Mutations in an antibody Fv directed at a putative Fis-like DNA-binding protein

The target is a putative Fis-like DNA-binding protein from Pseudomonadota: MSKESIQEVVTKSLEEYFNDLGEQQPSNIYDMVVMTVERPILQVVMHRADGNQSHAAQMLGINRNTLRKKLQEHGLL

The starting Fv, with its heavy chain (HC) and light chain (LC) each numbered sequentially, is: VH: QVQLQQWGAGLLKPSETLSLTCAVYGGSMSSYYLSWIRQPPGKGLEWIGEIDEDGSTYYNPSLKSRVTMSVDTSKNQFSLKVSSVTAADTAVYFCARRTALISFPYVWGKGTTVTVSS VL: QSVLTQPPSASGTPGQRVSISCSGSSSNSDINYVWWYQQLPGTAPKLLIFNNKIRPSGVPDRFSGSKSGTSASLAISGLRSEDEADYYCAAFDSSDNLQVFGTGTKVTVL

This is the structural model for those sequences.
């Protein structure tokens, strides 16, 4: 079994999902994928920042209010 | 459109082994994540386990000692075995499918009723 | 083992809003992401809410999910007779390889 790149995993997962849906119109794909990938990013960075949101926001390159909103969306607050 | 077809023995005696099969039609088998979930009559859903793309298995700890899952890639079929059954194993058994990124099952089989006689 | 606790029942009249809670039992193994399933009588469950609040294909917008801290909620606005079903939350246990279903809520439309 060969290693798969992140790009390959994303491509395969979405293509299989669309095939599985058949003629159903897919919806909210962007949010479904983004929320799935975004969770481990937030978890790893918050852990490294010892839970300090300002420090984590600096590491992520986003403002603190944006980070707080994302943490709330993921149920990490 | 993918479909999951289920079959297996529906009536068992205590101490027998429950054996169910789930076949995937119209879908890829190259990246499969298939779960088994059961529902005793009038009760809630209980996750039994999952088999991942590489054939790795993950089992509910309360059932792990009695449960085996496998895949036959040549037939696109997944198997569930539960050994040493009792009346407590009477339930409707579902197989269900997901992908890596769509991380909870979104296609379900119709279920197979299994009854363990007293 | 984590347990996802839901009220055993909820009810409303057509047009009302009904909310169902889902909460984890372990303080160290907080449930971060919650999925919701609808199970109509005699059928297999259907995925209703993905990742706390996202509606997958075919789910009407009167179903909404939310999460705050260790508690999640499913709301059904504009309640209809066809919404009479069992509803289950689901999540991964403290190990991301173990799936857990909530205790289930029977919604009755009066």

All structures and effects on binding come from computation, not from measurement.

1. The first variant has tyrosine in place of HC Ser31, whose backbone hydrogen-bonds to target Glu16, and valine in place of LC Phe50, which rests on target Met32. In silico, the pair should lower affinity for the target. No reliable complex is modelled, so contacts cannot explain the loss. The starting design remains the running best.

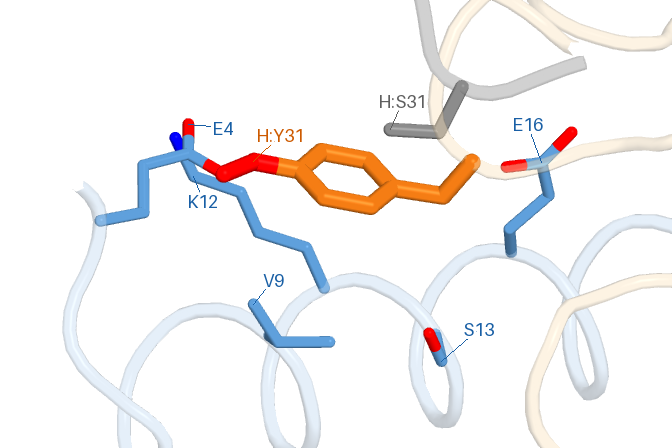
Tyrosine (orange) in place of HC Ser31 (gray), with target residues including Lys12, Ser13 and Glu16 (blue). Dashes in these pictures mark polar contacts in a single prediction; only those that persist from model to model count as bonds in the text.

2. Leucine replaces HC Asp54, which has no stable target contact, and serine replaces LC Asn32, which lies against target Leu76. The predicted consequence is roughly preserved binding. HC Leu54 reaches target Met1, LC Ser32 only grazes target His74 and Leu76, and hydrogen bonds to target Ser13 and Glu16 disappear elsewhere. Gains and losses may cancel, and neither mutation is kept.

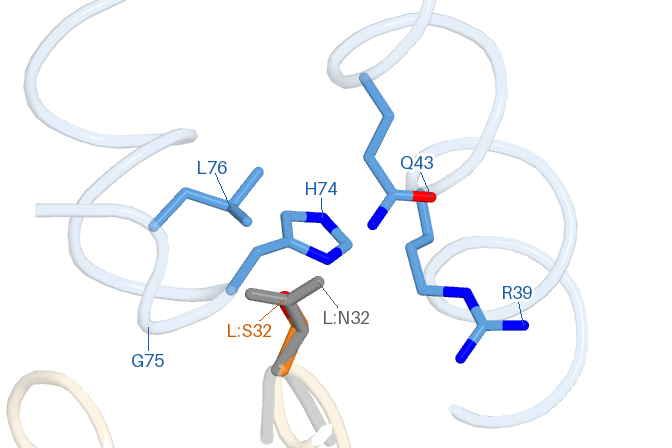
Serine in place of LC Asn32, with target His74, Gly75 and Leu76.

3. Tyrosine replaces both LC Asn32, beside target Leu76, and LC Ile54, which contacts target Asn28, Asp31, Met32 and Met35 from CDR-L2. In predicted binding, this variant is severely impaired, and it is discarded. Its placement is uncertain, so crowding by the larger rings is only a conjecture.

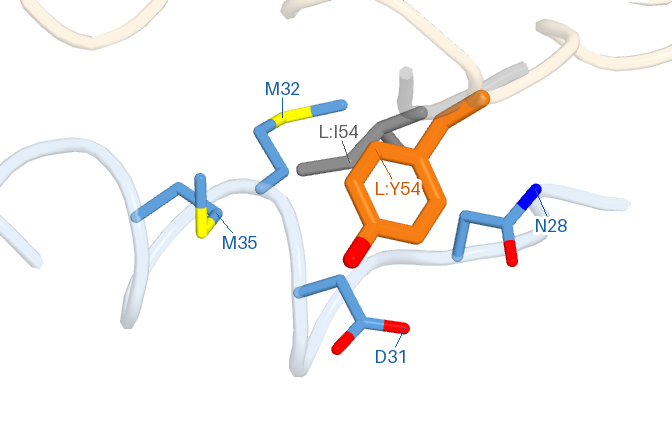
Tyrosine in place of LC Ile54, with target Asn28, Asp31, Met32 and Met35.

4. Valine replaces HC Gly26, arginine replaces HC Tyr106, and lysine replaces LC Arg55. The backbones of HC Gly26 and LC Arg55 hydrogen-bond to target Asn19 and Asn28, respectively, while HC Tyr106 lies against target Tyr17 and hydrogen-bonds to target Asp20. With these mutations, computed binding goes down sharply, and none is retained. No dependable structure emerges, although losing the aromatic contact in CDR-H3 plausibly contributes.

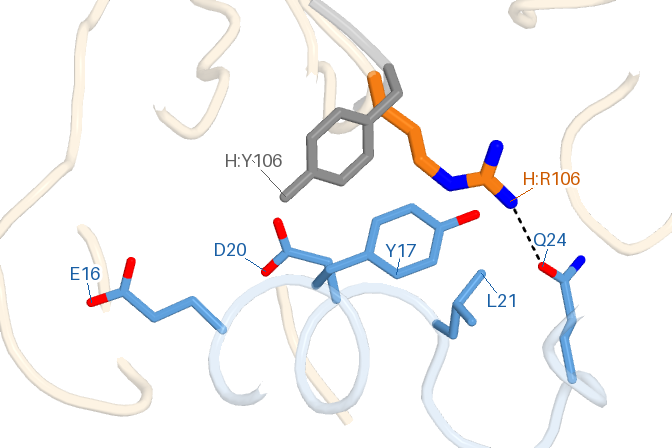
Arginine in place of HC Tyr106, with target Tyr17, Asp20 and Leu21.

5. This variant has histidine in place of both HC Glu53, which lacks a persistent contact, and HC Thr99, which touches and hydrogen-bonds to target Ser13. The modelled effect on this binder is to lower its affinity. Without a trustworthy complex, neither histidine can be blamed individually, and the running best stands.

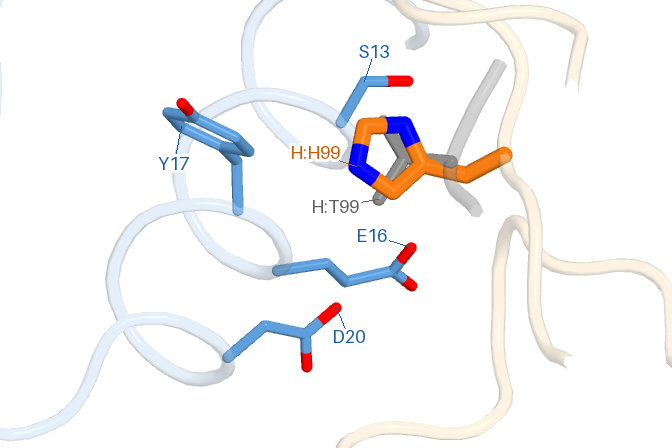
Histidine in place of HC Thr99, with target Ser13, Glu16, Tyr17 and Asp20.

6. Glutamine replaces HC Thr99, the partner of target Ser13, and arginine replaces HC Val107, which only brushes target Asp20. In silico, these CDR-H3 mutations should greatly lower affinity, and both are dropped. They might disturb the loop's shape, but the binding geometry is too uncertain to tell.

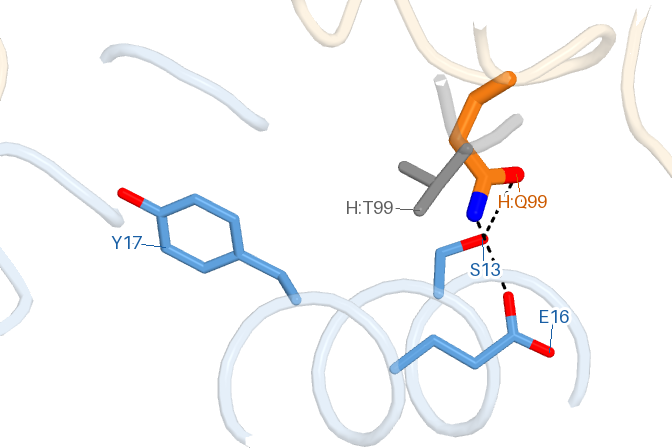
Glutamine in place of HC Thr99, with target Ser13, Glu16 and Tyr17.

7. Tryptophan replaces LC Phe50, the framework residue against target Met32, and glutamate replaces LC Lys53, which lightly touches target Glu73. The expected consequence is weakened binding, and the variant is set aside. No reliable arrangement is found. The indole may be too bulky, or the new carboxylate may repel target Glu73.

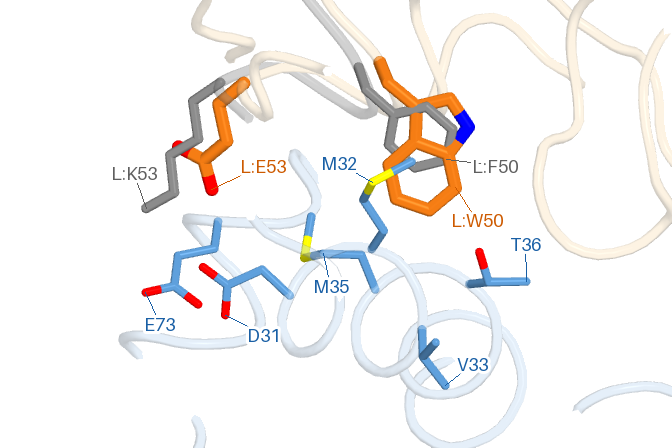
Tryptophan in place of LC Phe50 and glutamate in place of LC Lys53, with target Asp31, Met32 and Glu73.

8. Aspartate replaces HC Tyr106, which engages target Tyr17 and Asp20, and glycine replaces LC Asn32, next to target Leu76. In terms of modelled binding, the variant is heavily impaired, leaving the starting design as the running best. The complex is unresolved, but exchanging an aromatic ring for a negative charge near target Asp20 is a likely liability.

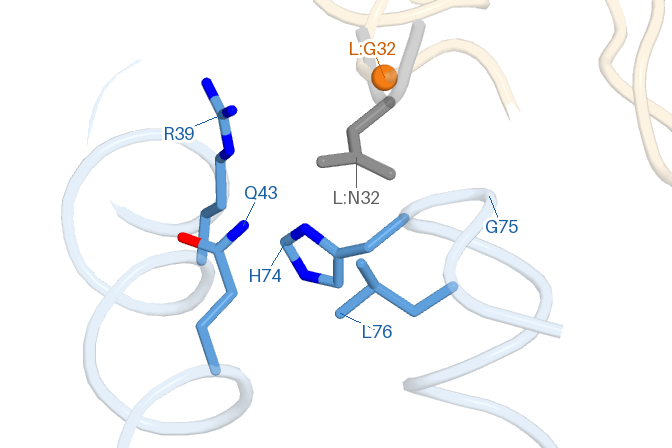
Glycine in place of LC Asn32, overlaid on the earlier design's pose, with target His74, Gly75 and Leu76.

9. Glycine in place of LC Asn32, the neighbour of target Leu76, now accompanies tyrosine in place of LC Asn51, which touches target Met35. Predicted binding goes up, and this variant becomes the running best. LC Tyr51 spans target Met32 and Met35 and hydrogen-bonds to target Thr36, while LC Gly32 skims target residues Gln72 to Gly75. Elsewhere, HC Leu101 gains target Leu14, and LC Tyr33 loses its hydrogen bond to target His74. Tyrosine probably suits a methionine patch with a polar edge, although its effect is not isolated. The tolerance of glycine here also points to HC Asp106 as the problem in variant 8.

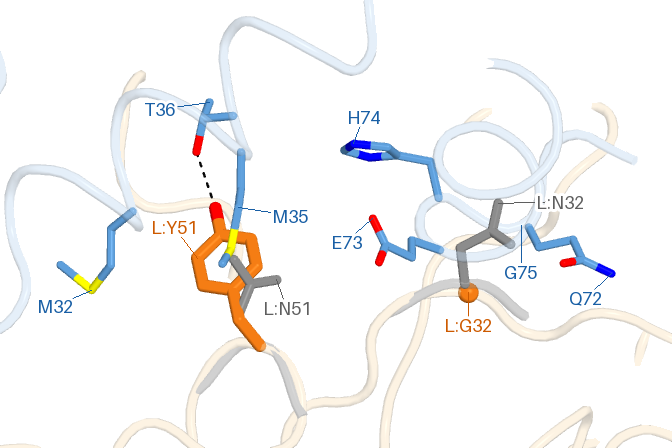
Tyrosine in place of LC Asn51 and glycine in place of LC Asn32, the previous binder overlaid on the new pose, with target Met32, Met35, Thr36 and His74.

10. Histidine replaces HC Thr99, which contacts target Ser13 and Glu16. Leucine replaces LC Tyr33, which touches target Met35 and His74 and hydrogen-bonds to target Glu73. Histidine also replaces LC Tyr51, the partner of target Met32, Met35 and Thr36. Together they raise the binder's computed affinity, and all are carried forward. HC His99 hydrogen-bonds to the backbone of target Ser13 and meets target Tyr17, LC Leu33 retains target His74, and LC His51 rests on target Met35 and Thr36. HC Leu101 adds packing against target Met32 and Thr36, so a closer CDR-H3 fit may contribute. The loss in variant 5 may therefore reflect HC His53 or the different background.

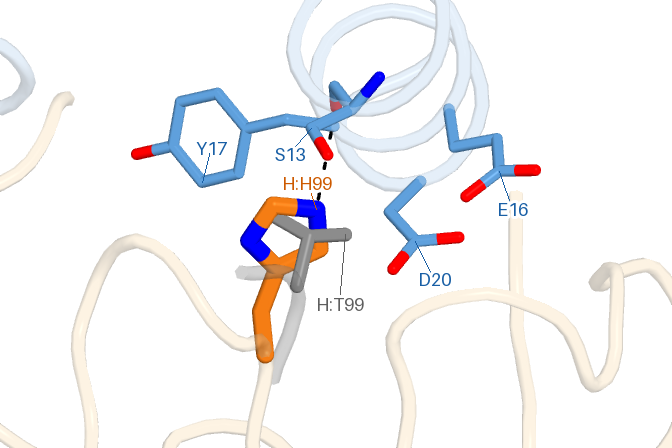
Histidine in place of HC Thr99, with target Ser13, Glu16, Tyr17 and Asp20.

11. Arginine replaces HC Leu101, which sits among target Ser13, Leu14, Met32 and Thr36, and lysine replaces LC Arg55, whose backbone bonds to target Asn28. In silico, the mutations should lower affinity, and they are not kept. The binder shifts, leaving HC Arg101 against target Val9 and LC Lys55 scarcely reaching target Asn28. A charged side chain probably fits poorly in the leucine's largely nonpolar site.

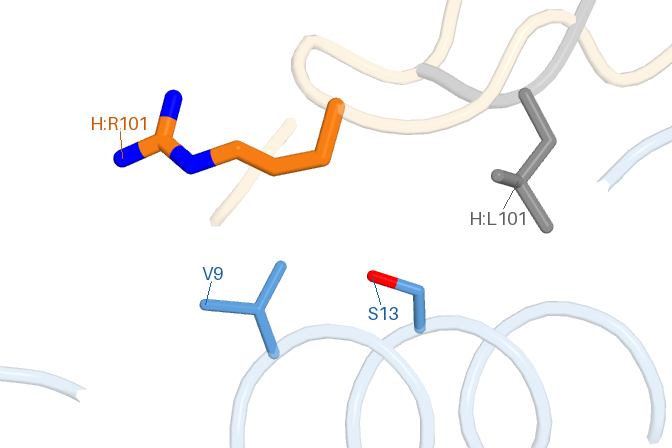
Arginine in place of HC Leu101, the previous binder overlaid on the new pose, with target Val9 and Ser13.

12. Arginine again replaces HC Leu101 at the site around target Leu14 and Met32, now with methionine in place of HC Tyr32, which hydrogen-bonds to target Asp20 and the backbone of target Glu16. The predicted consequence is greatly weakened binding, and the running best is unchanged. No credible complex results. Methionine lacks the tyrosine hydroxyl, which may compound the cost of losing the leucine.

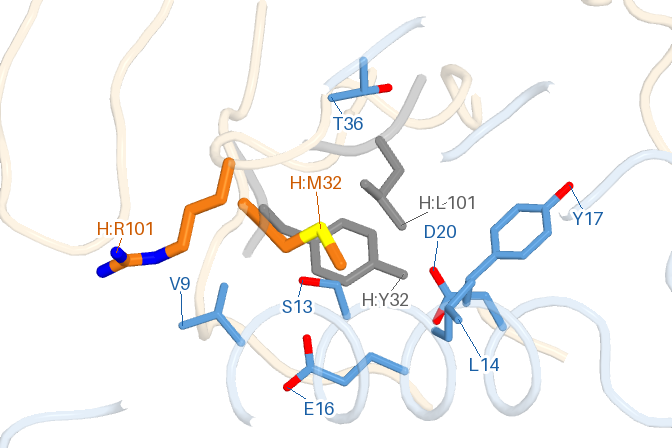
Arginine in place of HC Leu101 and methionine in place of HC Tyr32, overlaid on the earlier design's pose, with target Leu14, Glu16, Asp20 and Thr36.

13. In CDR-H1, asparagine replaces HC Gly26, whose backbone bonds to target Asn19, and tyrosine replaces HC Ser30, which grazes target Lys12 and Glu16. As to predicted binding, the variant is essentially unchanged, and it is not adopted. HC Asn26 keeps the backbone bond, while HC Tyr30 hydrogen-bonds to target Glu4 and leans on target Lys12. The contacts do not explain why these additions bring no clear benefit.

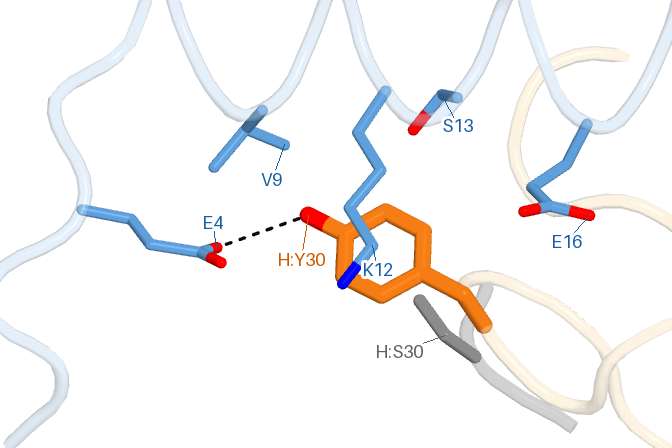
Tyrosine in place of HC Ser30, with target Glu4, Lys12 and Glu16.

14. Proline replaces HC Ser28, which hydrogen-bonds to target Glu16, and isoleucine replaces LC Phe50, which lies on target Met32. Modelled binding goes down, and both are dropped. Each new residue makes only marginal contact, so the missing hydroxyl, the missing ring or both may be responsible. Valine, tryptophan and isoleucine at LC position 50 all accompany losses, suggesting a preference for phenylalanine, though none is tested alone.

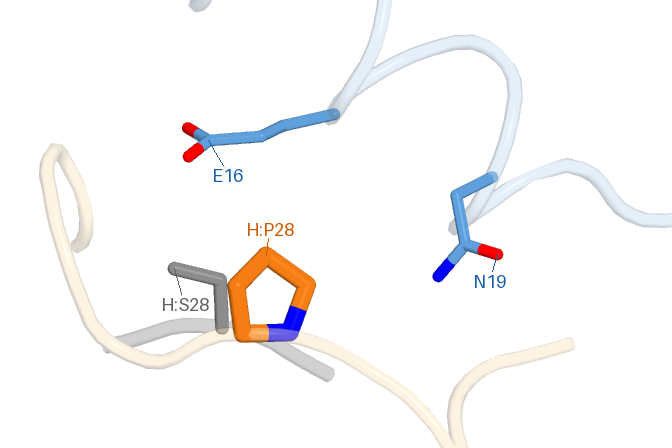
Proline in place of HC Ser28, with target Glu16 and Asn19.

15. Tyrosine returns in place of LC His51, which contacts target Met35 and Thr36, and arginine replaces LC Lys53, which by now forms a salt bridge with target Glu73. The effect on this binder is a large rise in predicted affinity, making the variant the running best. LC Tyr51 recovers the contact with target Met32 and the hydrogen bond to target Thr36, and LC Arg53 bridges target Asp31 and Glu73. The longer aromatic side chain and the broad guanidinium group may both help, but their shares cannot be separated. Variant 10 may thus have improved despite its LC histidine.

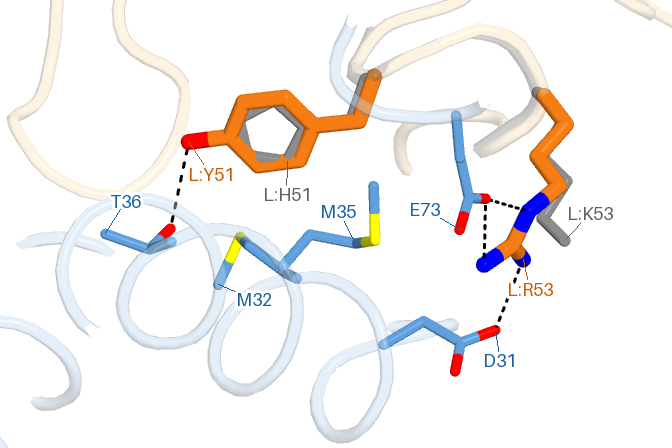
Tyrosine in place of LC His51 and arginine in place of LC Lys53, with target Asp31, Met32, Met35, Thr36 and Glu73.

16. Threonine replaces both HC Gly26, whose backbone bonds to target Asn19, and HC His99, which engages target Ser13 and Tyr17. In silico, this should lower affinity, so the running best stands. HC Thr26 loses the backbone bond, and HC Thr99 hydrogen-bonds to target Ser13 but no longer lies against target Tyr17. HC Leu101 also exchanges target Leu14 and Met32 for target Val10. Either mutation could underlie the decline.

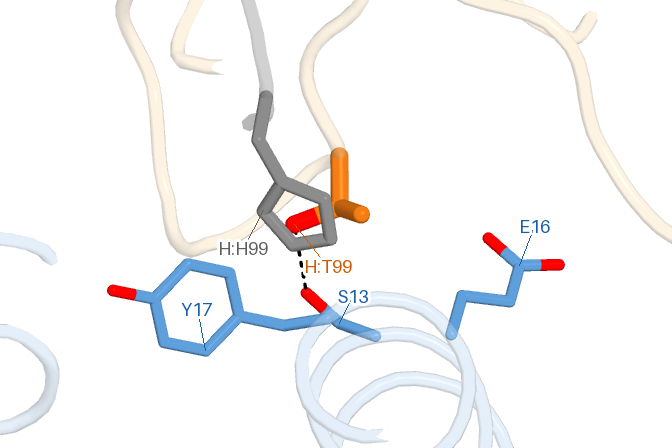
Threonine in place of HC His99, with target Ser13, Glu16 and Tyr17.

The overall best is variant 15, which differs from the start by HC His99 and LC Gly32, Leu33, Tyr51 and Arg53. Its interface is modelled with confidence, and it is predicted to bind far better than the starting design. Its sequence is: VH: QVQLQQWGAGLLKPSETLSLTCAVYGGSMSSYYLSWIRQPPGKGLEWIGEIDEDGSTYYNPSLKSRVTMSVDTSKNQFSLKVSSVTAADTAVYFCARRHALISFPYVWGKGTTVTVSS VL: QSVLTQPPSASGTPGQRVSISCSGSSSNSDIGLVWWYQQLPGTAPKLLIFYNRIRPSGVPDRFSGSKSGTSASLAISGLRSEDEADYYCAAFDSSDNLQVFGTGTKVTVL

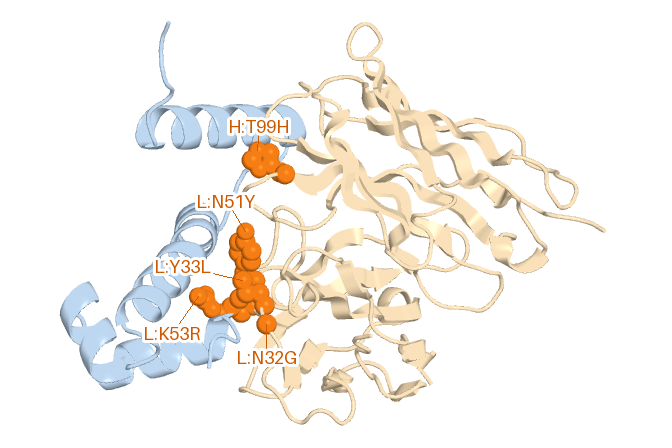
The whole final complex, with the target in pale blue, the binder in pale orange and the side chains that differ from the start as orange spheres.

The predictions favor a binder that covers the target's nonpolar helical surface and pairs with the acidic residues around it, although every variant combines mutations and individual preferences remain inferences. In CDR-H3, they favor a hydrophobic HC Leu101 against target Leu14 and Met32, with HC His99, Ile102 and Tyr106 around target Tyr17. Target Asp20 takes hydrogen bonds from HC Tyr32 and Tyr106 and a salt bridge from HC Arg97, while CDR-H1 serines suit target Glu16. On the LC, they favor aromatic Phe50 and Tyr51 at the target's methionine patch, a positive Arg53 between target Asp31 and Glu73, and aliphatic Leu33 and Ile54, with a small residue tolerated at position 32. They disfavor arginine at HC position 101, charge at HC position 106, and replacement of HC Tyr32 or LC Phe50, and more tentatively an acid at LC position 53 or a bulky ring at LC position 54. Extra contacts near the target's N terminus bring no clear predicted gain.